The target was a DUF4242 domain-containing protein from Thermomonosporaceae.

Target sequence: MLPPTTVYLAICLPPGTMPGGLAEIQLAIADAARKVTEAGHPVRYLNGMYMPAQTRLLCVFAAESEEAAHATVDLVRLPYVQMRAITDQWDQGPAPAD

Starting minibinder sequence: MSKKAKKLAKKAYKKLKKSAKKSPGGSFRKILLKSLIKLLKVLMKIFKDNPEGMYPMIKMFEKILKNIKKDQ

The predicted pose of the binder on its target:
């Protein structure tokens, strides 16, 4: 099976715990990606970072589709603000809201 | 401080570009690395004047690259 090659950036709200739980949330996201992949929708959690000043958790996925990355975030029950495929057009202004 | 963060970000960018050039054309690794380079360029612009965001960004990308290199 070919690994997924499209990179998605999910901008999420952190859970109610503070950034000290980043390692735990990243493990949960990676586990969710494994489960979504096992369900037939290839997605890998590559890494993420916490932006404390903006209160945002950035998650980077390689996925077959936006839906696979979305399903992964849904399994962890992270509220997300935005999900974007990384393309040449990504640095245009904010897309229309969801 | 900001100059140090920019220098480290440029090093991460160069590492990603070198790894992409080493990868066979059309390969999964090359395509993934090219997408990651695009993401890094966007985030470097966003964090241009924000070293507190730039250092975690650099660490994030360095770990991604390390893990990609381990997948042979």
């Amino acid at each position: 099976m070919l690994p997924p090659t499209t990179v998605y950036l999910a901008i999420c709200l952190p859970p109610g715990t503070m950034p000290g739980g980043l390692a735990e949330i990243q493990l949960a996201i990676a586990d969710a990606a494994r489960k979504v992949t096992e369900a037939g929708h290839p997605v890998r959690y590559l890494n993420g970072m916490y932006m404390p000043a903006q209160t945002r958790l950035l998650c980077v996925f390689a996925a077959e589709s936006e839906e696979a990355a979305h399903a992964t975030v849904d399994l962890v029950r992270l509220p997300y603000v935005q999900m974007r495929a990384i393309t040449d057009q990504w640095d245009q202004g904010p897309a229309p809201a969801d | 401080m900001s100059k140090k963060a920019k220098k480290l970000a440029k090093k991460a960018y160069k590492k990603l570009k070198k790894s992409a050039k080493k990868s066979p054309g059309g390969s999964f690794r090359k395509i993934l690395l090219k997408s990651l380079i695009k993401l890094l360029k966007v985030l470097m612009k966003i964090f241009k004047d924000n070293p507190e965001g730039m250092y975690p960004m650099i660490k994030m990308f360095e770990k991604i690259l390390k893990n990609i290199k381990k997948d042979q």

All structures and binding effects described here were predicted from computer models, and none was measured.

## Variant 1

The binder changes F28->K and I64->L together weakened the modelled interaction. In the starting design, F28 of helix 2 lay against target P3, P4 and T5, while I64 of helix 3 rested on target L46 and N47. The variant could not be placed reliably on the target, so neither change could be singled out. The starting sequence remained the working design.

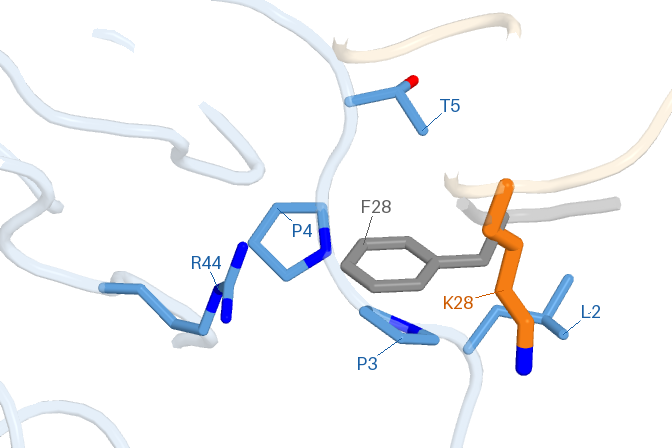
F28->K near target L2, P3, P4, T5 and R44, with the old side chain gray, the new one orange and target residues blue. Throughout, dashed lines are the polar contacts of just the one model drawn; some don't hold up in repeat predictions, and the text doesn't count them.

## Variant 2

With F28->P alone, predicted affinity rose sharply. Proline touched only target P3, giving up the phenylalanine's contacts with P4 and T5, but binder L32 now reached target T5 and binder K38 settled against target D88. A compact, rigid residue early in helix 2 may have let the rest of the helix seat better. This became the working design.

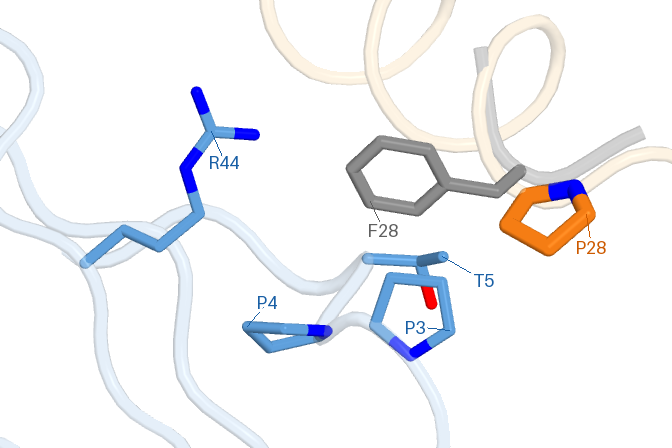
F28->P beside target P3, P4, T5 and R44.

## Variant 3

Combining F47->D with P56->L was expected to hurt binding badly. Binder F47 had covered target M49 and M51, and binder P56 had also touched M49. No dependable binding arrangement emerged. A charged aspartate is a poor partner for two greasy methionines, which offered a plausible explanation, although it was not tested alone.

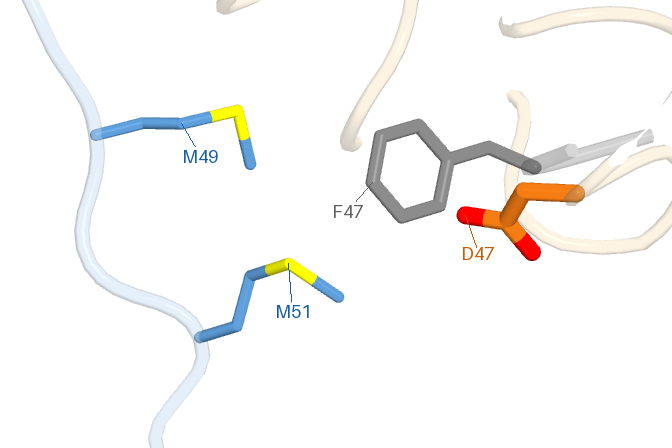
F47->D overlaid on the earlier design's pose, with target M49 and M51.

## Variant 4

The modelled interaction became much weaker with P28->L and M57->W. Binder P28 had met target P3, and M57 in helix 3 had met target M49. The variant's position on the target was uncertain. Losing the proline's rigidity or crowding the interface with tryptophan could each have been responsible.

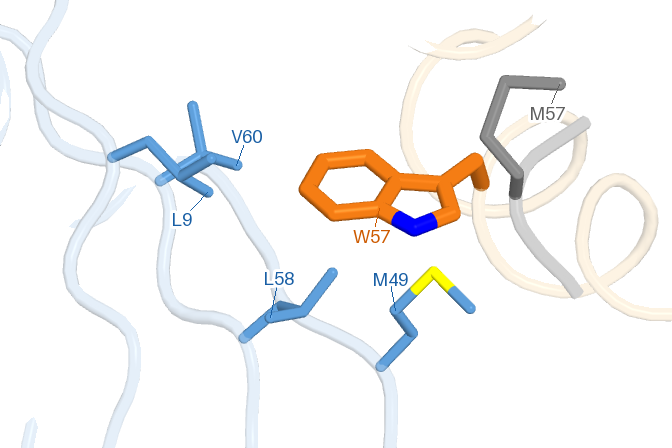
M57->W overlaid on the earlier design's pose, with target L9, M49, L58 and V60.

## Variant 5

L39->Y, paired with M57->L, made predicted affinity fall steeply. Binder L39 had nestled among target L9, V60 and I86, and binder M57 had leaned on target M49. The models gave no trustworthy placement. Tyrosine may have been too large and polar for that aliphatic patch, though branching at position 57 could also have contributed.

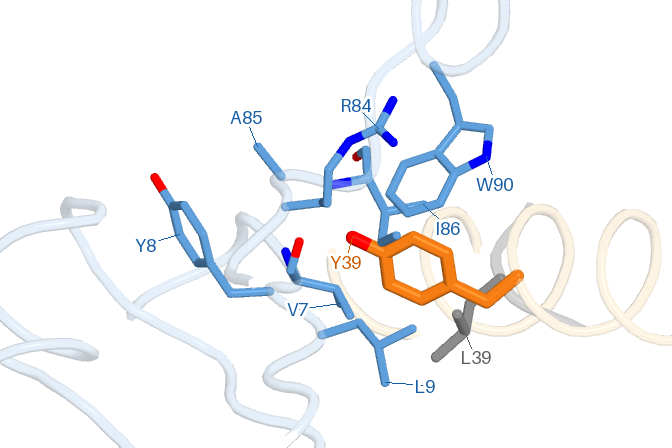
L39->Y overlaid on the earlier design's pose, with target V7, Y8, L9, R84, A85, I86 and W90.

## Variant 6

S35->H and P56->L left predicted affinity about where it was. In helix 2, histidine kept the serine's contact with target V7 and added a hydrogen bond to the backbone of target T5, with no net gain for the pair. Leucine touched target M49 as proline had. Its tolerance here pointed toward F47->D as the likelier problem in variant 3. Neither change was kept.

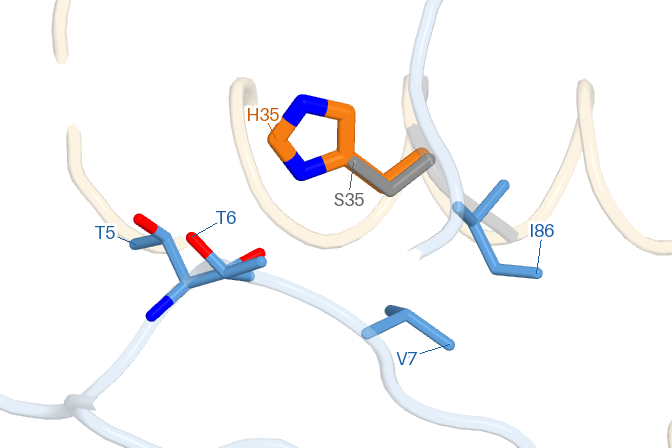
S35->H with target T5, T6, V7 and I86.

## Variant 7

The single change K3->P made no appreciable difference to the modelled interaction. Neither residue held a lasting contact with the target from this position at the start of helix 1, and the working design kept its lysine.

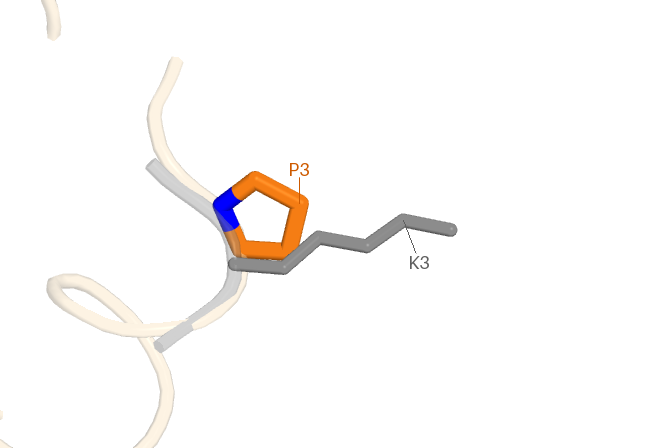
K3->P, with no target residue near enough to be drawn.

## Variant 8

When P28->L was combined with S35->M, predicted affinity dropped a long way. Binder P28 and S35 had contacted target P3 and V7, respectively, but the variant found no convincing fit. As in variant 4, leucine had displaced the proline, which cast suspicion on that change without clearing the methionine.

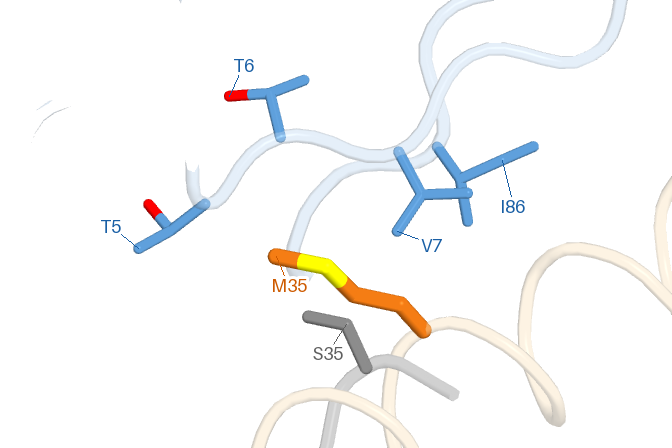
S35->M with target T5, T6, V7 and I86.

## Variant 9

S35->N together with N67->K strengthened the modelled interaction. Asparagine stayed against target V7 and hydrogen-bonded to the backbone of target T5. In helix 3, N67 had only grazed target R44 and L46, whereas the longer lysine hydrogen-bonded to the L46 backbone. Binder K63 lost its packing against target N47.

Both new side chains could donate hydrogen bonds to exposed backbone. Histidine at 35 had bonded to T5 without a net gain, however, so that bond alone was not a sufficient explanation. Both changes entered the working design.

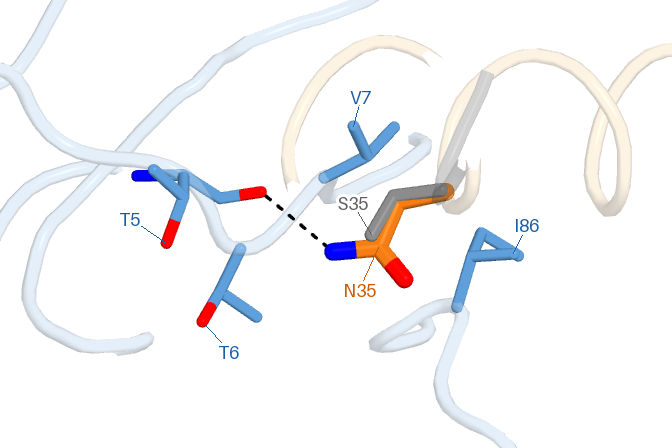
S35->N with target T5, T6, V7 and I86.

## Variant 10

The pair P28->V and I64->L was expected to hurt considerably. Valine touched target T5 as well as P3, but, as with the original phenylalanine, broader contact did not mean a better design. Leucine at 64 retained target L46 and N47 but lost V60, suggesting that isoleucine's branching suited this surface better. The two effects could not be separated.

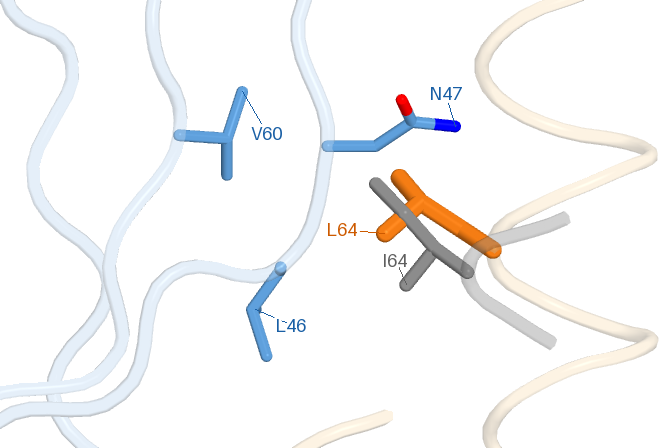
I64->L with target L46, N47 and V60.

## Variant 11

Predicted affinity rose with K38->R and G53->N. Arginine in helix 2 preserved the lysine's salt bridge to target D88 and also reached target D91, its broad charged group suiting this acidic patch. In helix 3, G53 had scarcely met target M49, while asparagine lay against target M49 and M51 and hydrogen-bonded to Q54.

Binder M60 also gained contact with target L58, and binder M57 lost target M49. Either change or both could have supplied the benefit, and the working design took on both.

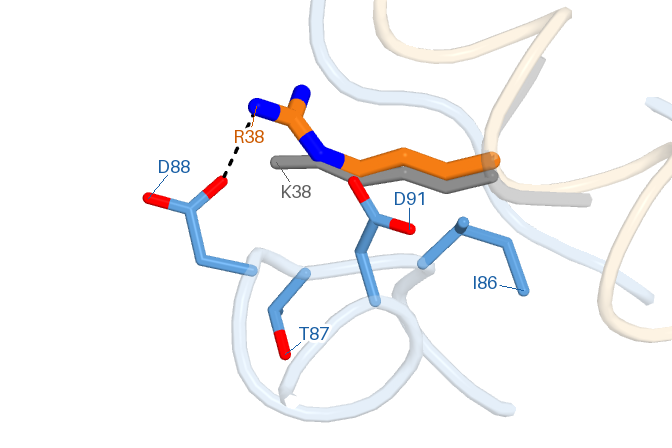
K38->R with target I86, T87, D88 and D91.

## Variant 12

Introducing L32->R and K41->E greatly weakened the modelled interaction. In helix 2, L32 had rested on target T5 and K41 had formed a salt bridge with target D91. Neither replacement held a stable contact, and glutamate may have been repelled by the target's aspartates.

Binder I31 also lost target T5, and binder N35 and L36 lost their packing on target V7. New contacts from binder K34 to target D88 and binder R38 to target I86 did not compensate.

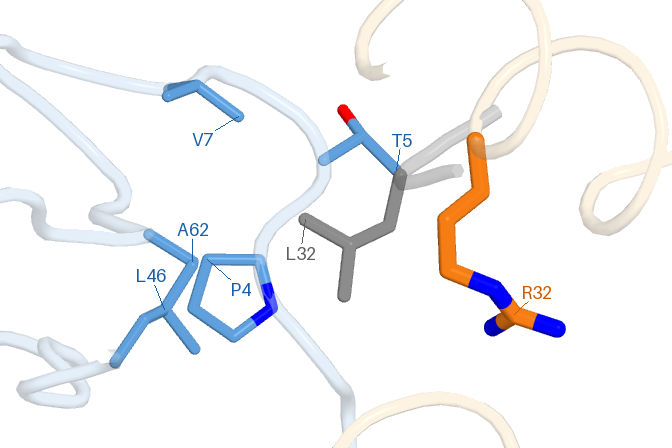
L32->R with target P4, T5, V7, L46 and A62.

## Variant 13

G25->P and I31->K had essentially no effect on predicted affinity. Binder position 25 lay in a loop and engaged the target with neither residue. Lysine at 31 touched target T5 as isoleucine had, presumably through the hydrocarbon part of its side chain. The working design was unchanged.

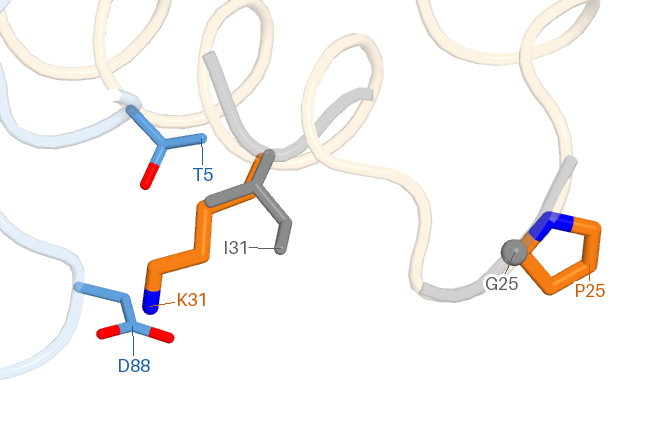
I31->K and G25->P, with target T5 and D88.

## Variant 14

With L32->M and K41->N, predicted affinity fell. Methionine contacted target A62 in place of T5, and the neutral asparagine gave up the salt bridge to target D91. Either the shifted packing or the lost charge could have accounted for the decline.

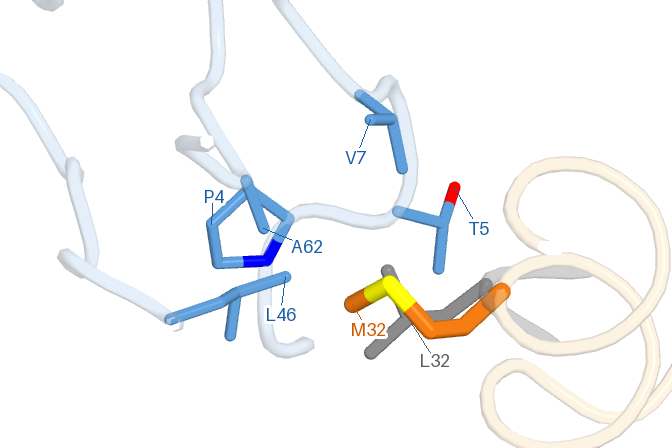
L32->M with target P4, T5, V7, L46 and A62.

## Variant 15

The modelled interaction held steady after S19->A and Q72->N. These binder positions, in helix 1 and at the chain's end, made no persistent target contact before or after. Neither change was retained.

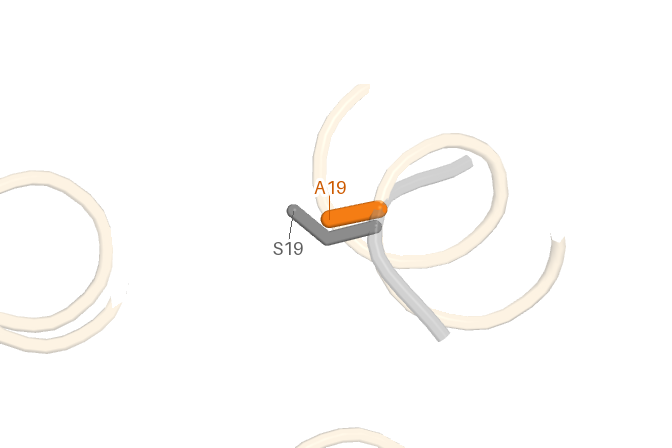
S19->A, with no target residue near enough to be drawn.

## Variant 16

K41->Y and L43->V were expected to hurt binding. Tyrosine offered no replacement for the salt bridge to target D91. Binder L43 had reached target L58 from helix 2, but the shorter valine only brushed target L9, possibly leaving the hydrophobic contact underfilled. Binder M60 lost target L58 too, although binder F47 picked it up and binder M57 regained target M49.

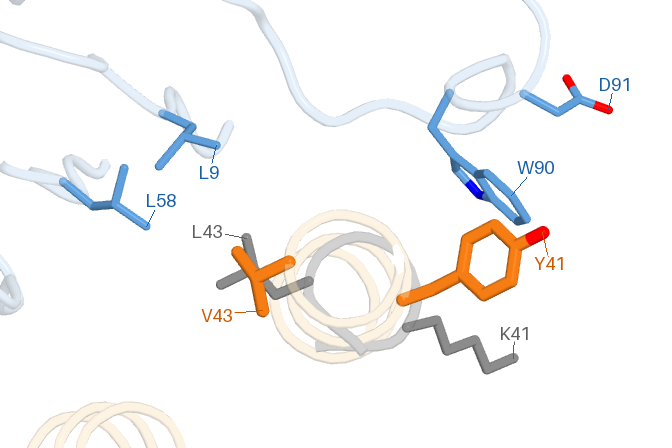
K41->Y and L43->V, with target L9, L58, W90 and D91.

## Variant 17

Predicted affinity was little changed by K41->R and K63->N. Arginine did not maintain the salt bridge to target D91. Asparagine at 63 sat against target N47, which lysine had only skimmed, and binder K67 gained contact with target R44, while binder M60 lost its backbone hydrogen bond to target N47.

The bridge from position 41 thus seemed dispensable in this setting. Positive charge near the target's aspartates may have mattered more, though every test there included a second change. The working design stayed as it was.

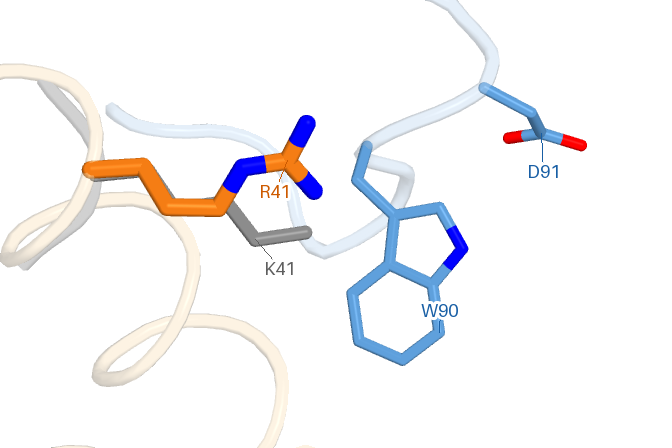
K41->R with target W90 and D91.

## Variant 18

L39->N with N53->Q produced a large fall in predicted affinity, and no reliable complex was obtained. Binder L39 had filled the patch formed by target L9, V60 and I86, where a polar amide would probably be poorly accommodated. The longer glutamine may also have disturbed binder N53's fit with target M49, M51 and Q54.

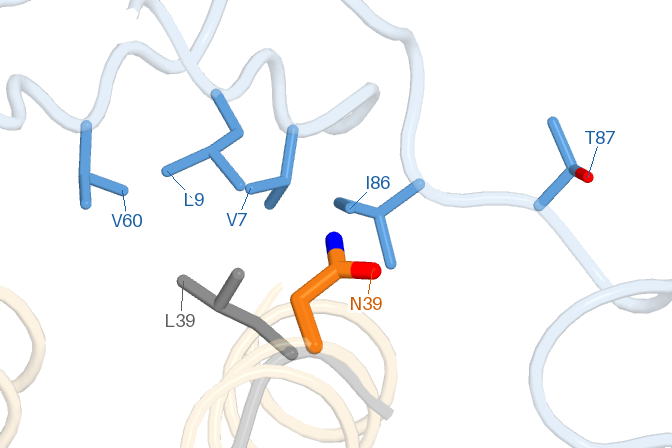
L39->N overlaid on the earlier design's pose, with target V7, L9, V60, I86 and T87.

## The resulting design

The best design was variant 11, carrying F28->P, S35->N, K38->R, G53->N and N67->K. Its interface was modelled with confidence, and its predicted affinity was far above that of the starting design.

Final sequence: MSKKAKKLAKKAYKKLKKSAKKSPGGSPRKILLKNLIRLLKVLMKIFKDNPENMYPMIKMFEKILKKIKKDQ

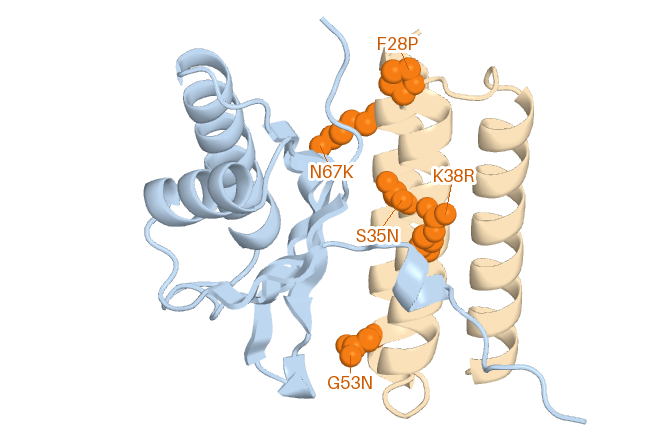
The whole final complex, with the target pale blue, the binder pale orange and side chains differing from the start as orange spheres.

The predictions favored a hydrophobic center, presented by binder helices 2 and 3 to the target's strands. Binder L39 covered target L9, V60 and I86, L43 met target L58, and F47 covered target M49 and M51. Binder M60 spanned target N47 to M49, L58 and V60, with I64 alongside on target L46, N47 and V60. Binder L32, L36 and V42 extended this surface to target T5, V7 and W90.

Around that center, the models preferred hydrogen-bonding and complementary charged side chains. Binder N35 bonded to the backbone of target T5, N53 to target Q54, and K67 to the backbone of target Y45 and L46. Binder R38 and K41 faced target D88 and D91, while binder D71 paired with target R44. Proline at binder position 28 was the only change shown to help predicted binding on its own, probably through shape rather than direct contact.

The predictions argued against replacing that proline, placing polar or charged groups at binder 39 or 47, shortening L43, swapping I64 for leucine, or giving up L32 or the positive charge at 41. These cautions came from paired changes, so each remained an inference. Changes tried in helix 1, the following loop and the chain's end brought no predicted gain.